# Mutating a Nanobody against a PTS EIIB Type-2 Domain Protein

The target is a PTS EIIB type-2 domain-containing protein from Bacillota.

Target sequence: MKIACVCAMGLGSSLILRMTVETALKQLHMKDVEVEVVDTSTARGSQADIIVSSHSFCEQLSDMGVAMIEVVNYTDANYIKEQLQKILFAQ

Starting nanobody, numbered sequentially along the chain: QVQLQESGGGLVQAGGSLRLSCAASGSVSIPDRMGWYRQAPGKQRELVAVIVNGASYYADSVKGRFTISRDNAKNTVYLQMDSLRPEDTAVYYCNARLISRPEYQYWGQGTQVTVSS

Co-folded model of the target and the binder:
């Protein structure tokens, strides 16, 4: 499974978002999940199963038909965990 | 649409093993996320295991005893259940779901697993 963190230019915010996603995956005890950081053009070619990004990037990519996790607080691992549970585990 | 056919349930003694199968077929693409749920009498249905594109997750109550796997060529998901306990007694349901549109999901009719002490 592949999760794409879609960020603007800037290493700091992209590293924070990737680490937050990886923290959420660890708390869920999920294995064999690839987490990558990409820009919007790379995201369109990435074959990601889930996109994690801001509202504006998720809206820009909405035509991809890929599951989206829209994030306001890039450090909120509990929010990302809850969204992953909804997408993957809810009945 | 998608049809799910479960098999492999039955009666087994505690400490024994069973392998459940869920064959998926249909007129549309088979969903990328497949999983097993179970429902014991008088309890709510609970998640057992999920597999999606090689990534897996297990409920704490079955971790280390159960293994989910998928054969993509056969569109079949398996649940290998080892070290079975009486509390694993339930109807086991296969589920298939699109992660991009989780409201599009499909359920099997269930297979009974009974673990005697």

Every structure and every verdict on binding below is computed, and none has been tested in the laboratory.

## 1. Y57W/I99P

Will the target be bound less tightly, by prediction, after Y57W/I99P?

Yes, far less tightly, according to the prediction. The starting nanobody remains the baseline. In it, the binder's Tyr57, in CDR2, lies against the target's Leu28, Met30 and Phe89, while the binder's Ile99, in CDR3, nestles against Asp49, Ile50 and Ile87. With both mutations present, the model finds no placement it trusts, so there are no new contacts to read. Proline restricts the backbone and may disturb CDR3, but the pair cannot show which mutation does the harm.

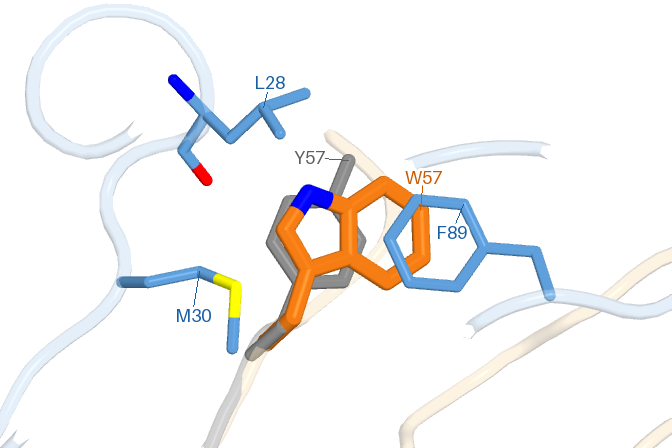
Close-up of Y57W near the target's Leu28, Met30 and Phe89, with the old side chain in gray, the new one in orange and the target's residues in blue. Here and below, any dashes link polar atoms that lie close in one sampled model; some don't hold up in repeat predictions, and the text doesn't count them.

## 2. R33F/Y57H

Is R33F/Y57H likely to make the binder stickier toward the target?

No, it is predicted to be much less sticky, and the baseline stands. The binder's Arg33, in CDR1, uses its side chain to hydrogen-bond to the backbone of the target's Leu88, and also rests against that residue. Tyr57 covers Leu28, Met30 and Phe89. The variant has no reliable modelled pose. Phenylalanine has no polar group to replace arginine's hydrogen bond, which is a likely loss, though swapping tyrosine for the smaller histidine may matter as much.

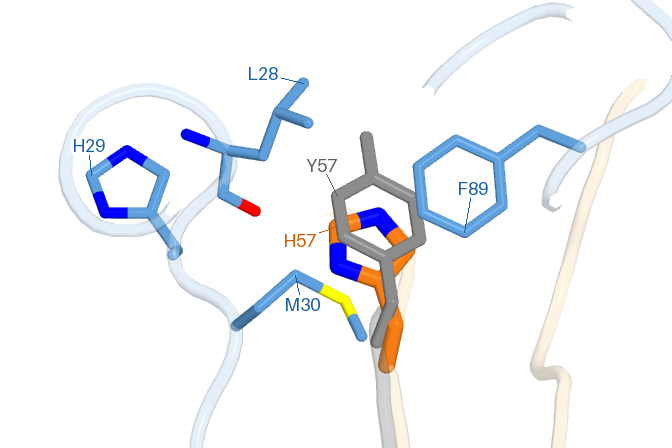
Close-up of Y57H near the target's Leu28, His29, Met30 and Phe89.

## 3. G54S/R97E

Could you kindly advise me whether G54S/R97E is predicted to weaken or strengthen the grip of this binder on the target?

It weakens it greatly, the prediction suggests, so the baseline is kept. Gly54, in CDR2, only grazes the target's Asp32. Arg97, in CDR3, does more: its side chain hydrogen-bonds to the backbone of the target's Ala90. Neither contact can be followed into the variant, whose placement is too uncertain to interpret. Glutamate is shorter than arginine and reverses its charge, so it probably cannot stand in for it, but G54S is not cleared of blame.

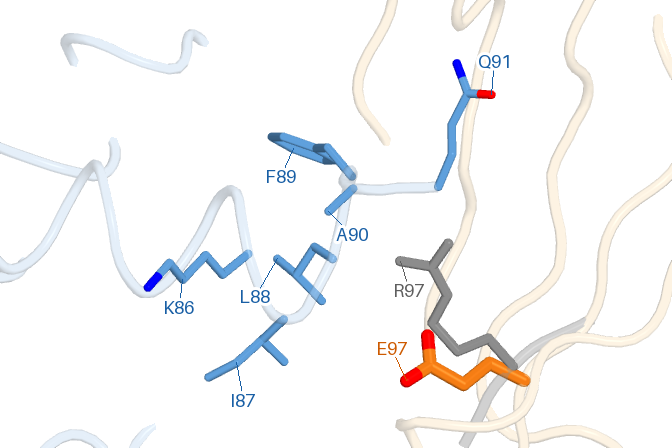
Close-up of R97E, with the variant laid onto the earlier design's pose, near the target's Lys86, Ile87, Leu88, Phe89, Ala90 and Gln91.

## 4. R97F/S100Y

Can you please tell me, is the R97F/S100Y variant predicted to be better, worse, or the same as the running best for binding the target?

Better, by prediction, and it becomes the new baseline. Both mutations are in CDR3. At position 97, arginine's hydrogen bond to the backbone of Ala90 gives way to phenylalanine packing against that same target residue. At position 100, serine touches only Val66, whereas tyrosine covers Gly65, Val66 and Ala67. Elsewhere, the binder's Val52 gains contact with Leu88, Asn53 with Asp49, and Ala55 with Met1. Larger aromatic side chains plausibly bury more of this surface, although the two mutations share the credit.

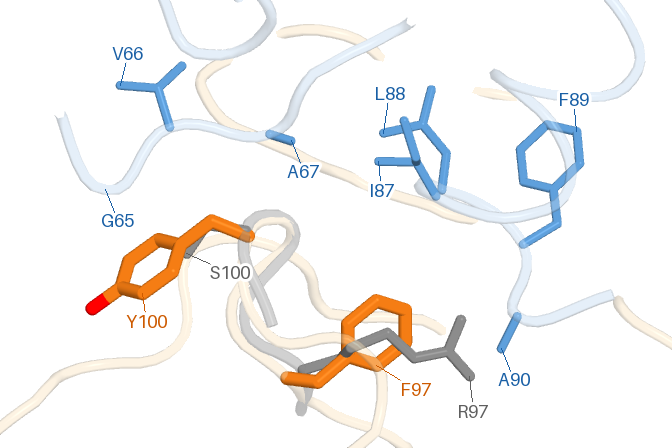
Close-up of R97F and S100Y near the target's Gly65, Val66, Ala67, Ile87, Leu88, Phe89 and Ala90.

## 5. F97R

Will the target be bound less tightly, by prediction, after F97R?

Yes, less tightly, the model expects, and the baseline keeps Phe97. This variant restores arginine while leaving Tyr100 in place, so it tests position 97 alone. Arg97 now hydrogen-bonds through its side chain to the backbone of the target's Ile87, Leu88 and Ala90, and the binder's Tyr37 gains contact with Gln91. Yet phenylalanine's packing on Ala90 disappears, as do the contacts of Val52 with Leu88, Asn53 with Asp49 and Ala55 with Met1. Extra hydrogen bonds apparently do not repay the lost packing.

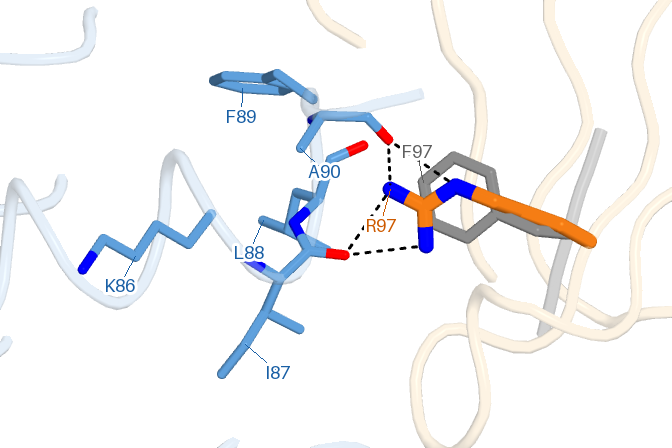
Close-up of F97R near the target's Lys86, Ile87, Leu88, Phe89 and Ala90.

## 6. Q105E

Is Q105E likely to make the binder stickier toward the target?

No, the variant is predicted to be far less sticky, and the baseline is unchanged. Residue 105 sits in CDR3, at the margin of the interface. Glutamine brushes the target's Ala90, and glutamate does the same. The mutation adds a negative charge at nearly constant size, but the listed contacts do not explain so large a predicted drop.

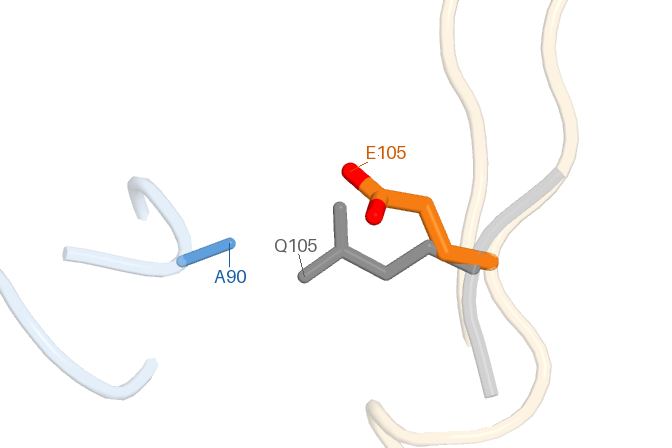
Close-up of Q105E near the target's Ala90.

## 7. A55L

Could you kindly advise me whether A55L is predicted to weaken or strengthen the grip of this binder on the target?

It weakens it severely, by prediction, and Ala55 stays in the baseline. This small CDR2 residue sits against the target's Met1. Leucine is just as greasy but bulkier, and with it the modelled complex loses any dependable arrangement. Since this is a single mutation, the loss belongs to position 55. A likely reading is that there is too little room here for a larger side chain.

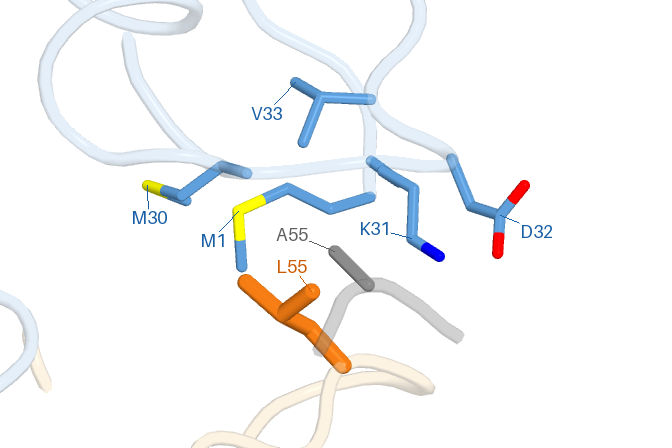
Close-up of A55L near the target's Met1, Met30, Lys31, Asp32 and Val33.

## 8. S56Y

Can you please tell me, is the S56Y variant predicted to be better, worse, or the same as the running best for binding the target?

Far better, according to the prediction, and it becomes the baseline. Position 56 is in CDR2, where serine's backbone shares a hydrogen bond with the backbone of the target's Lys31. Tyrosine keeps that bond and adds side-chain packing on Lys31 and Asp32. Nearby, the binder's Tyr57 gains His29 but gives up Met30, and Val52 loses Leu88. The large aromatic side chain probably helps by covering target surface that serine is too small to reach.

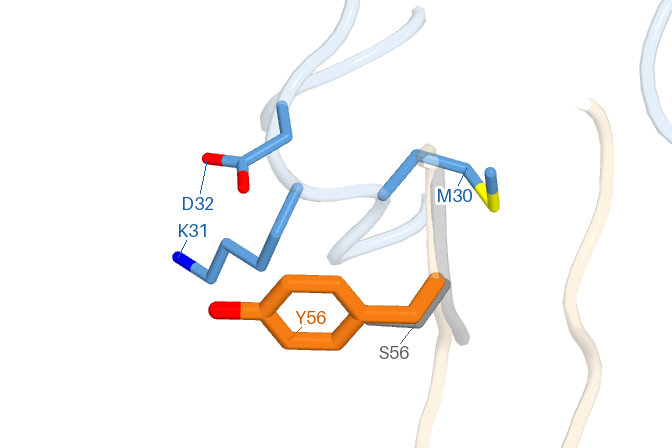
Close-up of S56Y near the target's Met30, Lys31 and Asp32.

## 9. Y56F/Y57D

Will the target be bound less tightly, by prediction, after Y56F/Y57D?

Yes, much less tightly, the prediction says, and the baseline holds. Its Tyr56 packs against the target's Lys31 and Asp32 and keeps the backbone hydrogen bond to Lys31, while Tyr57 covers His29 and Phe89. The variant gives no pose worth reading. Y56F preserves the ring and removes only the hydroxyl; Y57D replaces an aromatic side chain with a small, charged one. The second change looks more disruptive, but the pair leaves that unproven.

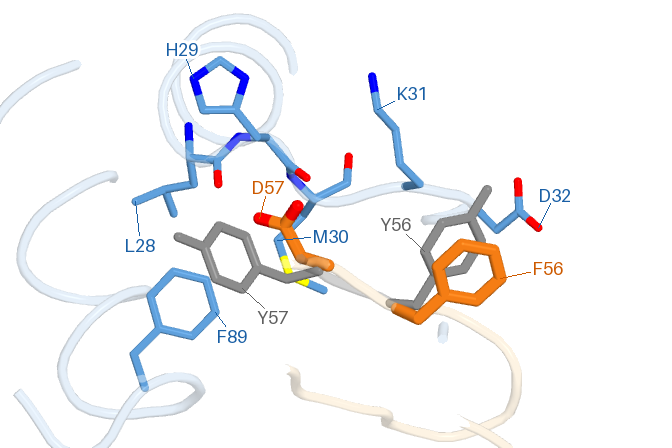
Close-up of Y56F and Y57D, with the variant laid onto the earlier design's pose, near the target's Leu28, His29, Met30, Lys31, Asp32 and Phe89.

## 10. N53Y/G54H

Is N53Y/G54H likely to make the binder stickier toward the target?

No, it is likely less sticky, by prediction, so neither mutation is carried forward. In the baseline, the binder's Asn53, in CDR2, pairs backbone to backbone with the target's Met1 and hydrogen-bonds to Asp49. Tyr53 still packs on both residues, but both hydrogen bonds are gone. At position 54, histidine skims Lys31 and Asp32, where glycine skims Asp32 alone. The lost hydrogen bonds are a reasonable explanation, though G54H may contribute.

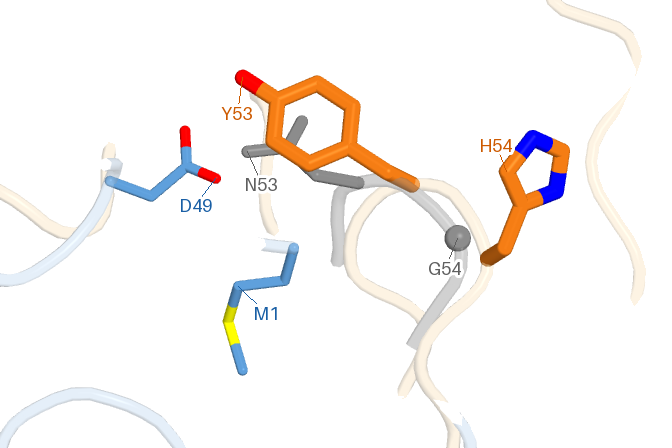
Close-up of N53Y and G54H near the target's Met1 and Asp49.

## 11. V52R/I99K

Could you kindly advise me whether V52R/I99K is predicted to weaken or strengthen the grip of this binder on the target?

It weakens it drastically, the model predicts, and the baseline remains. The binder's Val52, in CDR2, packs on the target's Met1, and Ile99, in CDR3, on Asp49, Ile50 and Ile87. The variant puts a positive charge at both positions, and no credible pose results. Charged side chains probably suit these largely greasy surroundings poorly, even with acidic Asp49 close to position 99. The two effects cannot be separated.

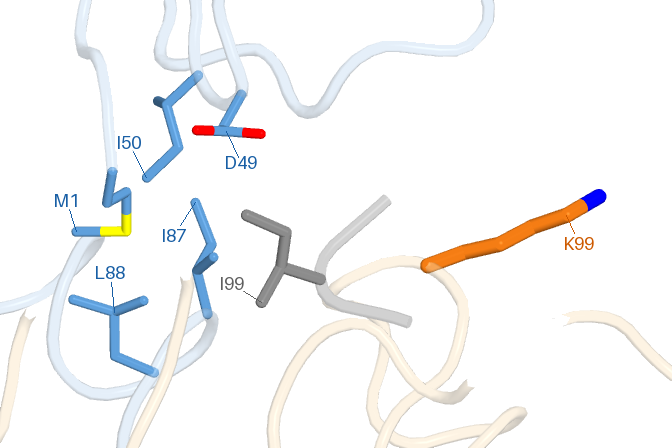
Close-up of I99K, with the variant laid onto the earlier design's pose, near the target's Met1, Asp49, Ile50, Ile87 and Leu88.

## 12. Y56D/Y100T

Can you please tell me, is the Y56D/Y100T variant predicted to be better, worse, or the same as the running best for binding the target?

Worse, by prediction, and the baseline keeps both tyrosines. Asp56 retains the backbone hydrogen bond to the target's Lys31 but loses the side-chain packing, and its negative charge lies near that of Asp32. In CDR3, Thr100 still touches Val66 and Ala67 but no longer Gly65. Val52 gains Leu88 and Ile99 gains Ala67, apparently without making up the difference. Repulsion between like charges may contribute, alongside the smaller side chain at position 100.

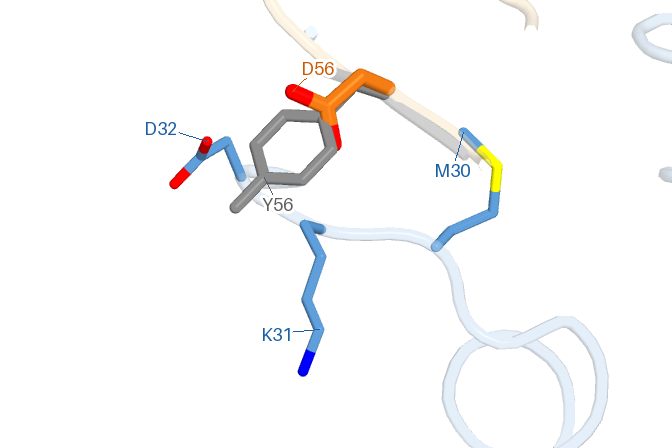
Close-up of Y56D near the target's Met30, Lys31 and Asp32.

## 13. A55G/Y100F

Will the target be bound less tightly, by prediction, after A55G/Y100F?

Yes, far less tightly, the prediction indicates, and the baseline is retained. Here the whole modelled pose shifts. Phe100 leaves Gly65 and Val66 for Asp49, Ile50 and Ile87, keeping only Ala67. Gly55 loses Met1 and merely skirts Leu28, His29, Met30 and Phe89. The binder's Arg33 gains packing on Phe89 and a side-chain hydrogen bond to the backbone of Ala90, while Val52 trades Met1 for Phe89. Framework residues lose out: Tyr37 its hydrogen bond to the backbone of Phe89, and Leu47 its packing there. The contacts do not reveal which mutation drives the shift.

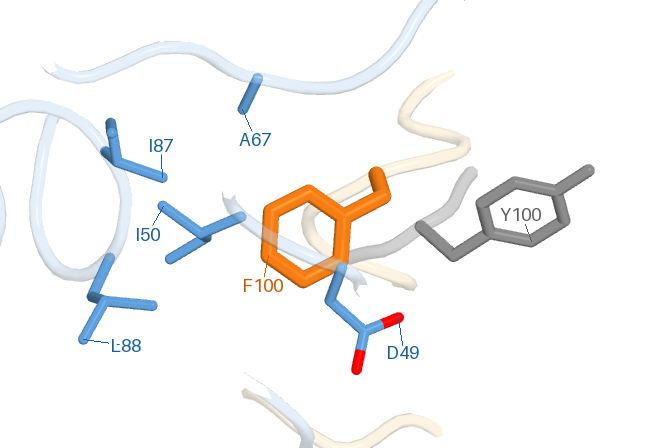
Close-up of Y100F, with the old binder laid onto the new pose, near the target's Asp49, Ile50, Ala67, Ile87 and Leu88.

## 14. I99V/P102G

Is I99V/P102G likely to make the binder stickier toward the target?

No, it is predicted to be far less sticky, and the baseline stays put. Both residues belong to CDR3: Ile99 packs on the target's Asp49, Ile50 and Ile87, and Pro102 on Ile87. The variant has no placement that can be relied on. Valine is only slightly smaller than isoleucine, whereas glycine removes the side chain at 102 altogether and may loosen the loop. That points toward P102G, without settling the matter.

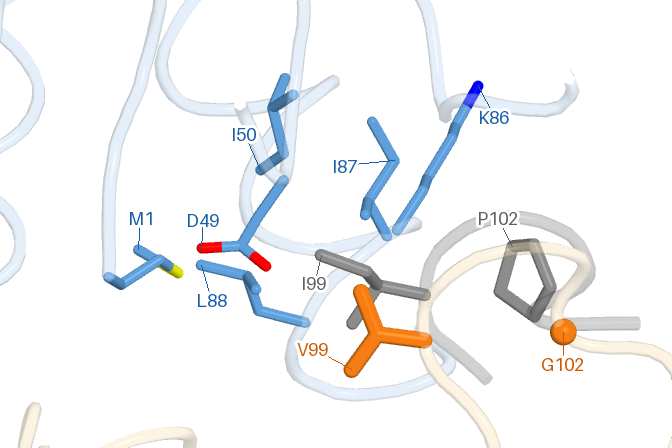
Close-up of I99V and P102G near the target's Met1, Asp49, Ile50, Lys86, Ile87 and Leu88.

## 15. Y56I/I99T

Could you kindly advise me whether Y56I/I99T is predicted to weaken or strengthen the grip of this binder on the target?

It weakens it very substantially, the prediction suggests, so the baseline is unaltered. Y56I removes the aromatic ring that packs on the target's Lys31 and Asp32. I99T puts a smaller, more polar side chain where isoleucine meets Asp49, Ile50 and Ile87. The model cannot settle on a convincing pose. Threonine is probably a weaker partner for the two target isoleucines, but Y56I could be equally responsible.

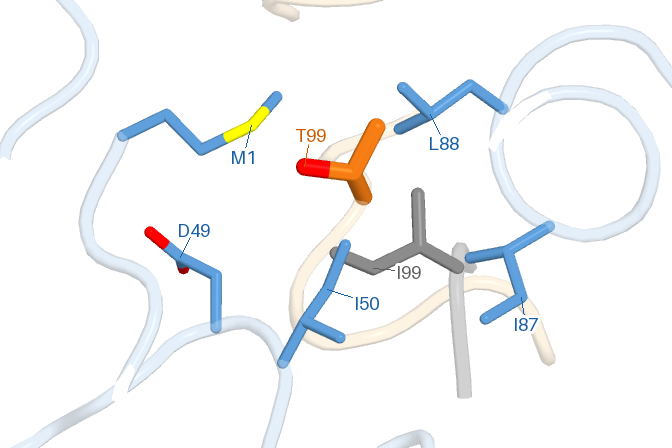
Close-up of I99T near the target's Met1, Asp49, Ile50, Ile87 and Leu88.

## 16. Y57W/F97W

Can you please tell me, is the Y57W/F97W variant predicted to be better, worse, or the same as the running best for binding the target?

Better, the prediction says, and it becomes the baseline. In CDR2, Trp57 keeps tyrosine's packing on the target's His29 and Phe89 and adds a side-chain hydrogen bond to the backbone of Leu28. In CDR3, Phe97 packs on Ile87 and Ala90; Trp97 packs on Leu88, Phe89 and Ala90, and its side chain hydrogen-bonds to the backbone of Ile87. Tyr37 loses its hydrogen bond to the backbone of Phe89. Tryptophan's combination of size and polarity plausibly helps, though the gain belongs to the pair.

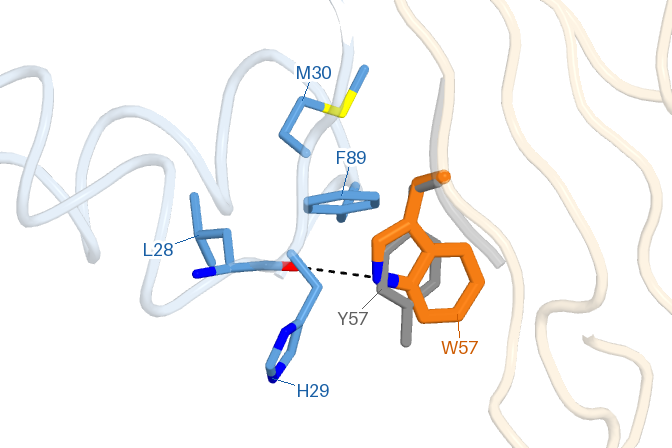
Close-up of Y57W near the target's Leu28, His29, Met30 and Phe89.

## 17. I99V

Will the target be bound less tightly, by prediction, after I99V?

No, about equally tightly, by prediction, and the baseline keeps Ile99. Valine still packs on the target's Ile50 and Ile87 but drops Asp49, which Asn53 also stops touching. The binder's Asp32 now lies near the target's Asp49, an unfavorable pairing of like charges. Valine's similar greasy character probably preserves most of what matters here.

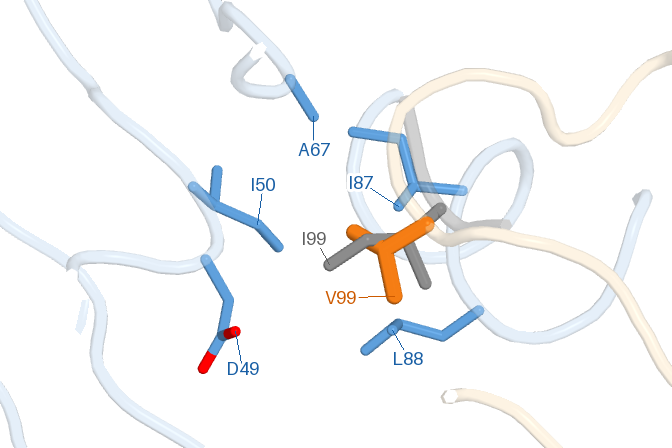
Close-up of I99V near the target's Asp49, Ile50, Ala67, Ile87 and Leu88.

## What this target wants from a binder

The overall best is the Y57W/F97W variant, predicted to bind far better than the starting nanobody. It carries four changes from the start: S56Y, Y57W, R97W and S100Y.

Final nanobody: QVQLQESGGGLVQAGGSLRLSCAASGSVSIPDRMGWYRQAPGKQRELVAVIVNGAYWYADSVKGRFTISRDNAKNTVYLQMDSLRPEDTAVYYCNAWLIYRPEYQYWGQGTQVTVSS

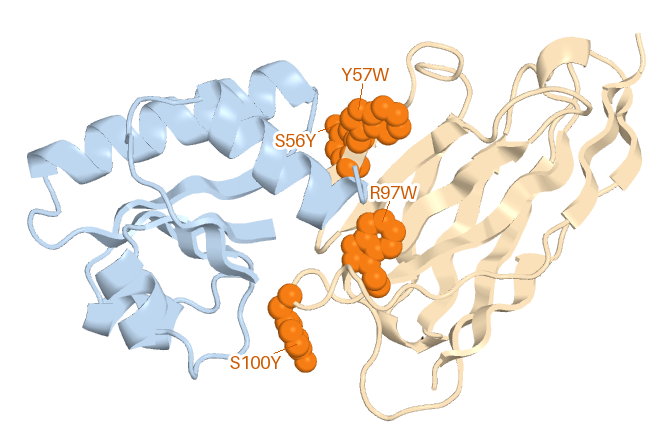
The whole final complex, with the target in pale blue, the binder in pale orange and the side chains that differ from the start as orange spheres.

The predictions favor large aromatic side chains around a mostly greasy target surface that includes Met1, Ile50, Ile87, Leu88, Phe89 and Ala90. Position 56 gives the clearest case: tyrosine alone brings a large predicted gain over serine, by packing on Lys31 and Asp32. At 97, phenylalanine beats arginine in a direct test, and tryptophan does well alongside Y57W. At 57, tryptophan belongs to the best design, while histidine and aspartate appear only in losing pairs. Tyrosine at 100 is favored too, though every test there involves a partner mutation.

Position 99 calls for a greasy, branched side chain: isoleucine and valine are predicted to be nearly equal, while proline, lysine and threonine occur only in variants that fare far worse. Position 55 favors small alanine; leucine alone is strongly disfavored, and glycine falls short in a pair. Asn53 is worth keeping for its hydrogen bonds to Met1 and Asp49. Arg33, Val52 and Pro102 also look worth keeping, on the weaker evidence of paired mutations.

What to avoid, on these predictions, is bulk at 55, acid beside Asp32, and charge in the greasy contacts at 52 and 99. Gln105 is best left alone as well, although its contacts do not say why.